# Substitutions in a minibinder against a Knr4/Smi1-like protein

The target was a Knr4/Smi1-like domain-containing protein from Capnocytophaga.

Target sequence: MNTHFLKEIENKLNITFPESYKKLMSEFESFCVLEYREKEIDIRNINRLSSSIDTKSGLQEWQYLQQWTQDNTHKQPKPELVKRNDSSETLPRERVANGFLFADGSDGVRLYFDIQDNMSVWEYWLDEGSVGKIANSFDELLSKSEIVEQE

Starting binder: GREEEFRRHLEEMREKFERAERLYERLKGLGDERLERLYKQLATILVLFERMFERYVFGGDPRHAGDYERDLTHYFERFLNAFEKLLKRAEELA

Structure prediction before any mutation:
């Protein structure tokens, strides 16, 4: 399995992906689903991560949260802060926007690595526009998950 | 919106899954790992589509309607591709 795309991103952003994530990404080509707390998590393959979100933005699918903060169609400024779903606190919008989106959840969530918080695992809820930390690391996410499909 | 389109996709996926189920039940005794993986893959994609479709129909934020539509389109395409592979594998095993 070729994961040179992830290496390119590591170099571009000066980050290091979790070794367990890189290992998992090298072990499937098309389809990888985890079961975490009774929910399916669809790990995006390399082709999906590198695909364009649309024909206009120039952004790739891993940059989804960056597009979310570029509200060109609503003509109102986006809030400077994003609310958390796991506390009364908020996060800077830019911190969320810089997240690396790596998976989709069956409940309409997007899972991402929070670069500013040591690549910890967070969820963005499409319906609420809120975020929450679900694991301190990808290793922790995996340890609490079962791989229910892998191709 | 595109709700009617995706509802037709769901109906098509369910019909095809019933066909896949009948093929798998007939051939599962052969113990073919690839056939089993494709069958399980179809089941998983269908669940993902159904749950995302529920969010699309009952979801609240119109700014994300396009996101749901992309997901539904993606899962439908993945399903059709996996289904064709399952049919081909079943033919090879026959």
């Amino acid at each position: 399995m070729n994961t040179h795309f992830l290496k390119e991103i590591e170099n571009k952003l000066n980050i290091t992906f979790p070794e367990s994530y890189k290992k998992l990404m090298s072990e499937f080509e098309s389809f990888c689903v985890l079961e975490y707390r009774e929910k399916e998590i669809d790990i995006r393959n390399i082709n999906r991560l590198s695909s364009s979100i649309d024909t206009k933005s120039g952004l790739q699918e891993w940059q989804y949260l960056q597009q979310w903060t570029q509200d060109n169609t609503h003509k109102q400024p986006k809030p400077e802060l994003v609310k958390r779903n796991d506390s009364s606190e908020t996060l800077p919008r830019e911190r969320v926007a810089n997240g690396f989106l790596f998976a989709d959840g069956s409940d309409g969530v997007r899972l991402y690595f929070d670069i500013q918080d040591n690549m910890s695992v967070w969820e963005y809820w499409l319906d609420e526009g809120s975020v929450g930390k679900i694991a301190n690391s990808f290793d922790e996410l995996l340890s609490k998950s079962e791989i229910v499909e892998q191709e | 919106g595109r709700e009617e389109e995706f509802r037709r996709h769901l109906e098509e996926m369910r019909e095809k899954f019933e066909r896949a189920e009948r093929l798998y039940e007939r051939l599962k005794g052969l113990g073919d790992e690839r056939l089993e993986r494709l069958y399980k893959q179809l089941a998983t994609i269908l669940v993902l589509f159904e749950r995302m479709f529920e969010r699309y129909v009952f979801g609240g934020d119109p700014r994300h309607a396009g996101d749901y539509e992309r997901d539904l389109t993606h899962y439908f395409e993945r399903f059709l591709n996996a289904f064709e592979k399952l049919l081909k594998r079943a033919e090879e095993l026959a």

Every structure and binding effect described here was predicted by computation, not measured.

Step 1. Binding after H74Y was predicted to be much stronger, and the variant became the working design. On binder helix 3, histidine had hydrogen-bonded to target R48 and lain against it. Tyrosine kept only the packing, and binder R78 lost its salt bridge to target D42. Those losses did not explain the gain, though the broader ring may have suited arginine's flat guanidinium group.

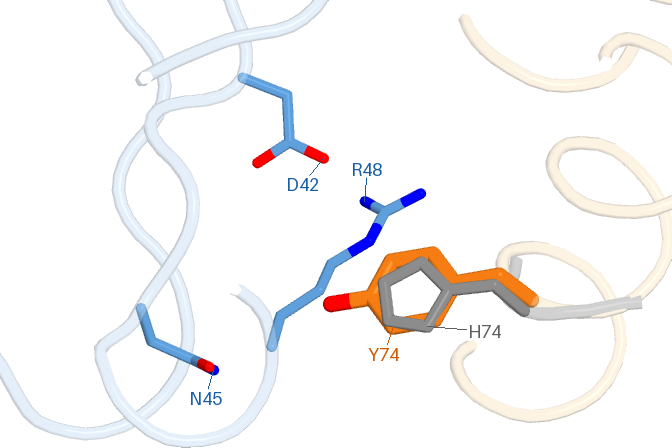
H74Y, with the old side chain gray, the new one orange, and target D42, N45 and R48 blue. These views use one predicted model apiece and draw its polar contacts as dashes; only those that persist from model to model count as bonds in the text.

Step 2. The predicted effect of D67G on affinity was severely detrimental. The helix 3 aspartate had rested on target Y64 and hydrogen-bonded to it, whereas glycine hardly reached it. Binder Y68 also lost its hydrogen bond to target D127, and glycine's flexibility may have loosened the helix.

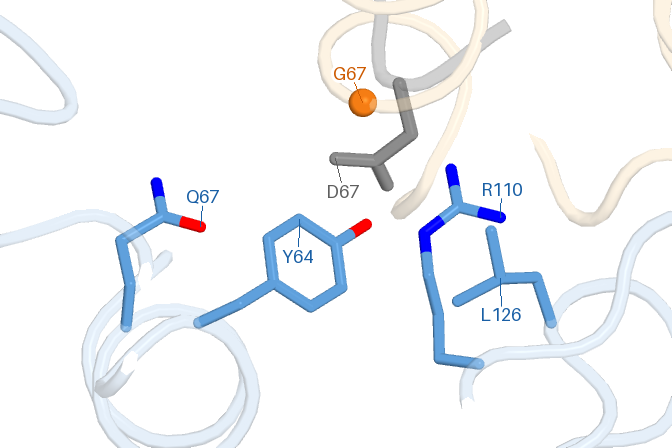
D67G beside target Y64, Q67, R110 and L126.

Step 3. For R63S/R70Y, the model expected binding to fall sharply. Binder loop residue 63 had no steady partner as arginine and only brushed the target as serine. On helix 3, tyrosine gave up R70's salt bridge to target E61. That seemed the likelier cost, although neither substitution was tried alone.

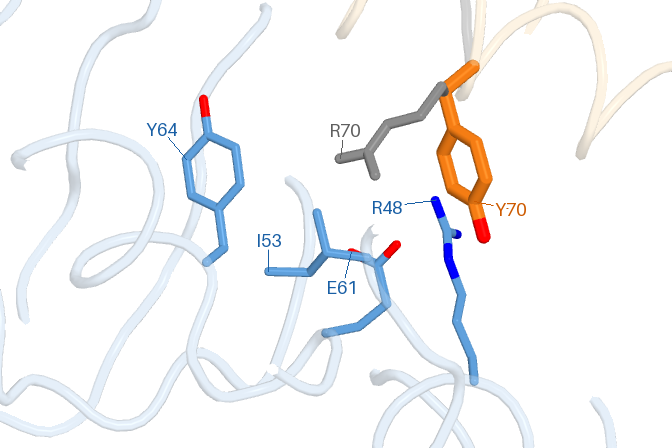
R70Y beside target R48, I53, E61 and Y64.

Step 4. Binding after K40A/Y74H was computed to be much weaker. Binder position 40, on helix 2, only grazed target E149 either way. The restored histidine lost tyrosine's packing against target R48 and, given step 1, was the probable cause. Salt bridges gained from binder R78 to target D42 and binder K85 to target E151 did not compensate.

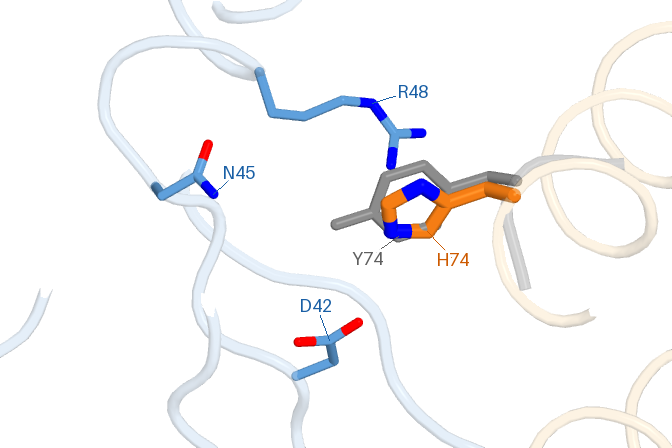
Y74H with target D42, N45 and R48.

Step 5. The modelled effect of R55K/R70V on affinity was strongly detrimental. On helix 2, lysine still lay against target D107 but lost arginine's hydrogen bond to that backbone and its salt bridge to target D127. Valine lost the bridge to target E61, and binder H64 lost contacts with target Y64 and Y124. Either substitution could have been responsible.

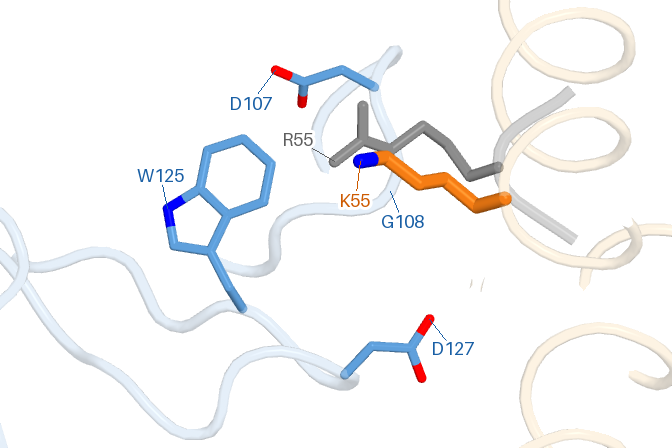
R55K with target D107, G108, W125 and D127.

Step 6. For Y75F, binding was expected to drop steeply. The helix 3 ring still met target D42, but without a hydroxyl it could not hydrogen-bond to the carboxylate. Binder H64 also lost its hydrogen bond to target Y124. So large a penalty for one oxygen suggested that the bond to D42 mattered.

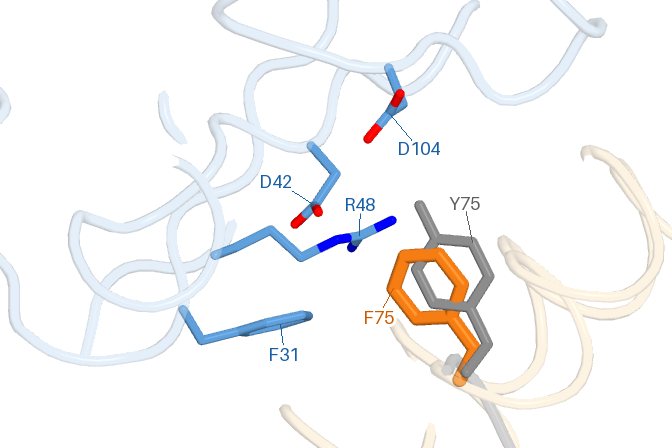
Y75F among target F31, D42, R48 and D104.

Step 7. Binding after Q41N/R78P was predicted to be far weaker. Binder Q41 on helix 2 and R78 on helix 3 had both leaned on target F31, with hydrogen bonds from Q41 to target E149 and E151 and from R78 to the target S30 backbone. The variant could not be placed reliably, so its contacts were unknown. Proline may have disrupted helix 3.

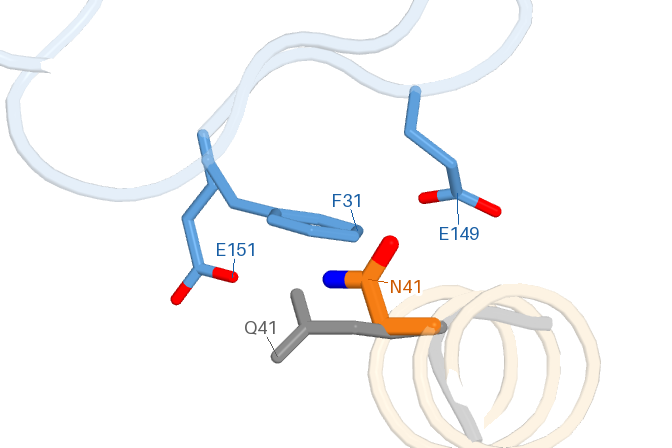
Q41N laid onto the earlier design's pose, with target F31, E149 and E151.

Step 8. The predicted effect of R37K/V47R on affinity was beneficial, and both helix 2 substitutions entered the working design. R37 had only skimmed target E149, while lysine hydrogen-bonded to the target Q150 backbone. V47 had scarcely reached target E40, while the longer, positive arginine lay along it and formed a salt bridge. Either new contact may have helped.

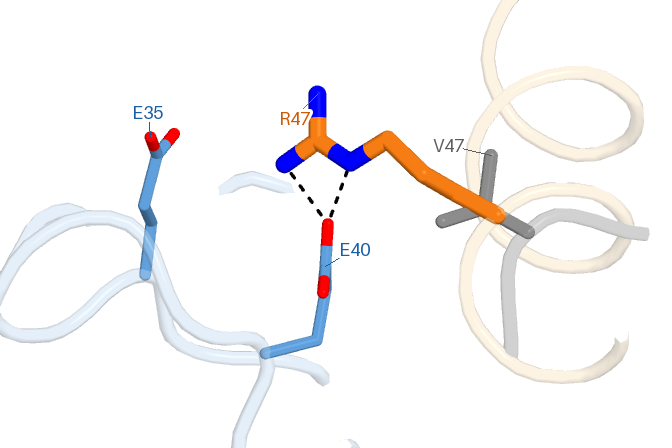
V47R beside target E35 and E40.

Step 9. For R55N/Y75K, the model expected a large fall in binding. No trustworthy pose emerged to explain it. Asparagine was probably too short to replace binder R55 against target D107 and D127, and lacked its charge, while lysine removed the ring and hydroxyl that had met target D42.

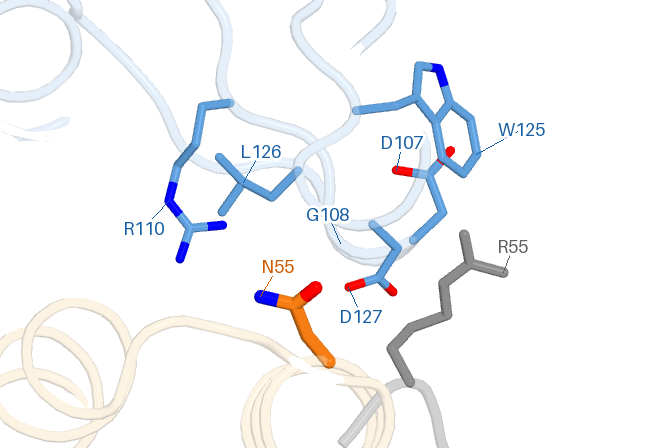
R55N with nearby target residues, including D107, R110 and D127.

Step 10. Binding after R47V/Y74N was modelled as much weaker. Valine surrendered the salt bridge to target E40, and the small asparagine found no steady partner where tyrosine had covered target R48. Binder R34 also lost a salt bridge to target E151. The damage could not be apportioned between the substitutions.

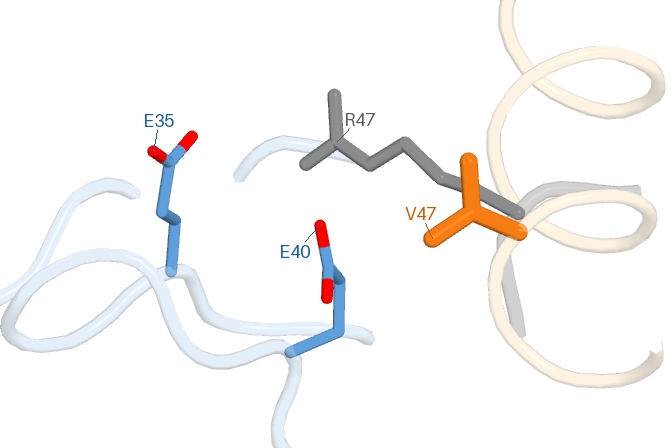
R47V beside target E35 and E40.

Step 11. The computed effect of L48R on affinity was heavily detrimental. The helix 2 leucine had nestled against target E40 and S106, and arginine traded that packing for salt bridges to target E40 and D42. Binder T44 also came away from target V33. The new ion pairs apparently could not repay the lost packing and the cost of stripping water from the charges.

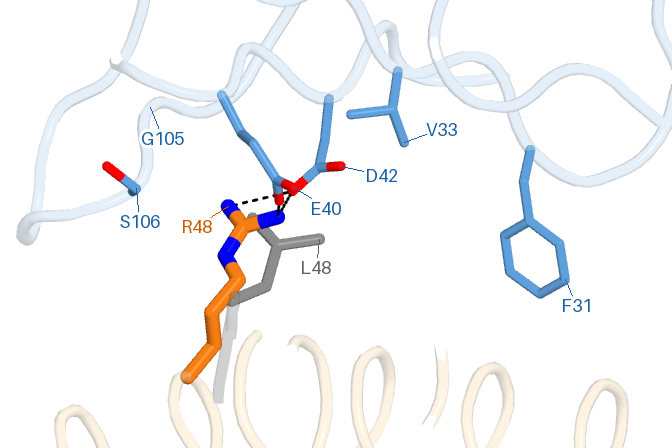
L48R among target residues including V33, E40, D42 and S106.

Step 12. For D61N/D71A, the model expected binding roughly to hold, and the working design stayed as it was. In the binder loop, asparagine turned glancing contacts into a hydrogen bond to the target L126 backbone and packing against target D127. On helix 3, alanine lost a salt bridge to target R110 but removed a negative charge near target D104. Gains and losses may have cancelled.

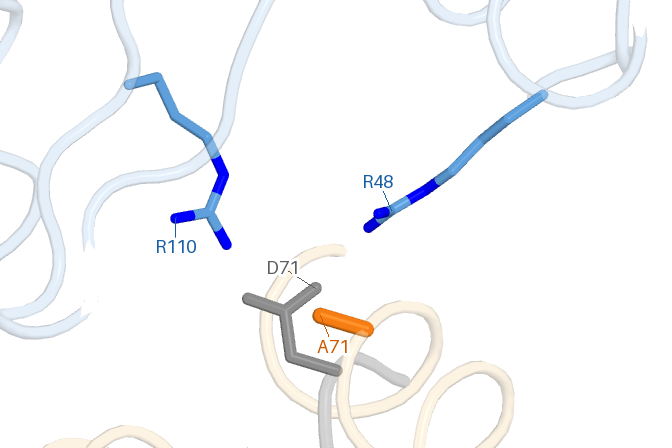
D71A with target R48 and R110.

Step 13. Binding after Y74R was predicted to be weaker. Like tyrosine, arginine lay against target R48, but it brought a positive charge, and binder R70 now sat near R48 too. Repulsion plausibly made it a poorer partner than the neutral ring.

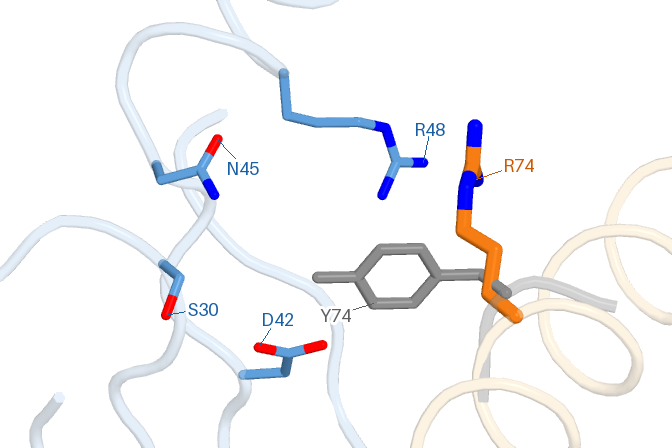
Y74R with target S30, D42, N45 and R48.

Step 14. The expected effect of R51K/Y75N on affinity was severely detrimental. On helix 2, R51 had bridged to target E40, hydrogen-bonded to the target E38 backbone and rested on target S106, while binder Y75 had engaged target D42. The shorter replacements may have fallen out of reach, but the pose was too uncertain to tell.

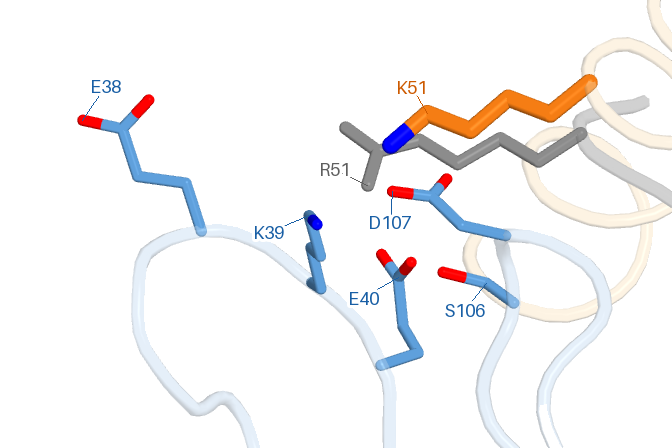
R51K laid onto the earlier design's pose, near target E38, E40 and S106.

Step 15. For T44I/L48F, the model expected binding to rise, and both helix 2 substitutions were kept. Isoleucine retained threonine's contacts with target V33 and E149 and added target F31. Phenylalanine retained leucine's contacts with target E40 and S106 and extended to target I41 and D42. Binder K37 also gained a salt bridge to target E149. Fuller nonpolar packing probably helped, though neither substitution was isolated.

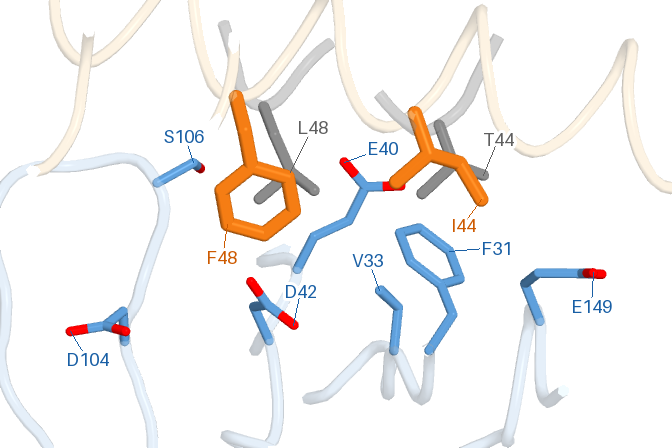
T44I and L48F among target residues including F31, V33, E40, D42 and S106.

The best design was that of step 15, carrying R37K/T44I/V47R/L48F/H74Y. It had a confidently modelled interface and was predicted to bind far better than the starting binder.

Final binder: GREEEFRRHLEEMREKFERAERLYERLKGLGDERLEKLYKQLAIILRFFERMFERYVFGGDPRHAGDYERDLTYYFERFLNAFEKLLKRAEELA

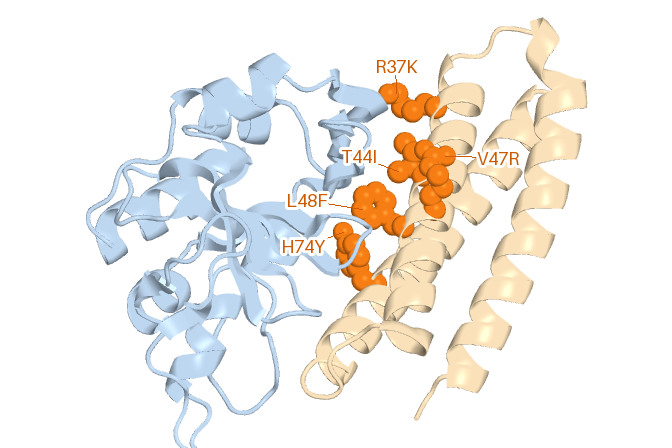
The final complex, with the target pale blue, the binder pale orange and the side chains that differ from the start as orange spheres.

On binder helix 2, the predictions favored nonpolar bulk: I44 and I45 against target F31, and F48 across target E40 to D42 and S106. Around these they favored long polar or positive side chains, with binder K37 and Q41 at target E149 to E151, R47 and R51 near target E40 and S106, and R55 at target D107 and D127.

On binder helix 3, they favored a large neutral ring at 74 against target R48, a tyrosine hydroxyl at 75 for target D42, and aspartate over glycine at 67 beside target Y64. Single substitutions supported all three. The cases for binder Q41, R51, R55, R70 and R78 rested on paired changes, as did the gains on helix 2. The predictions argued against arginine at binder positions 48 and 74, glycine and probably proline within helix 3, and shortening the side chains that reached target E40, D42, E61 and D127.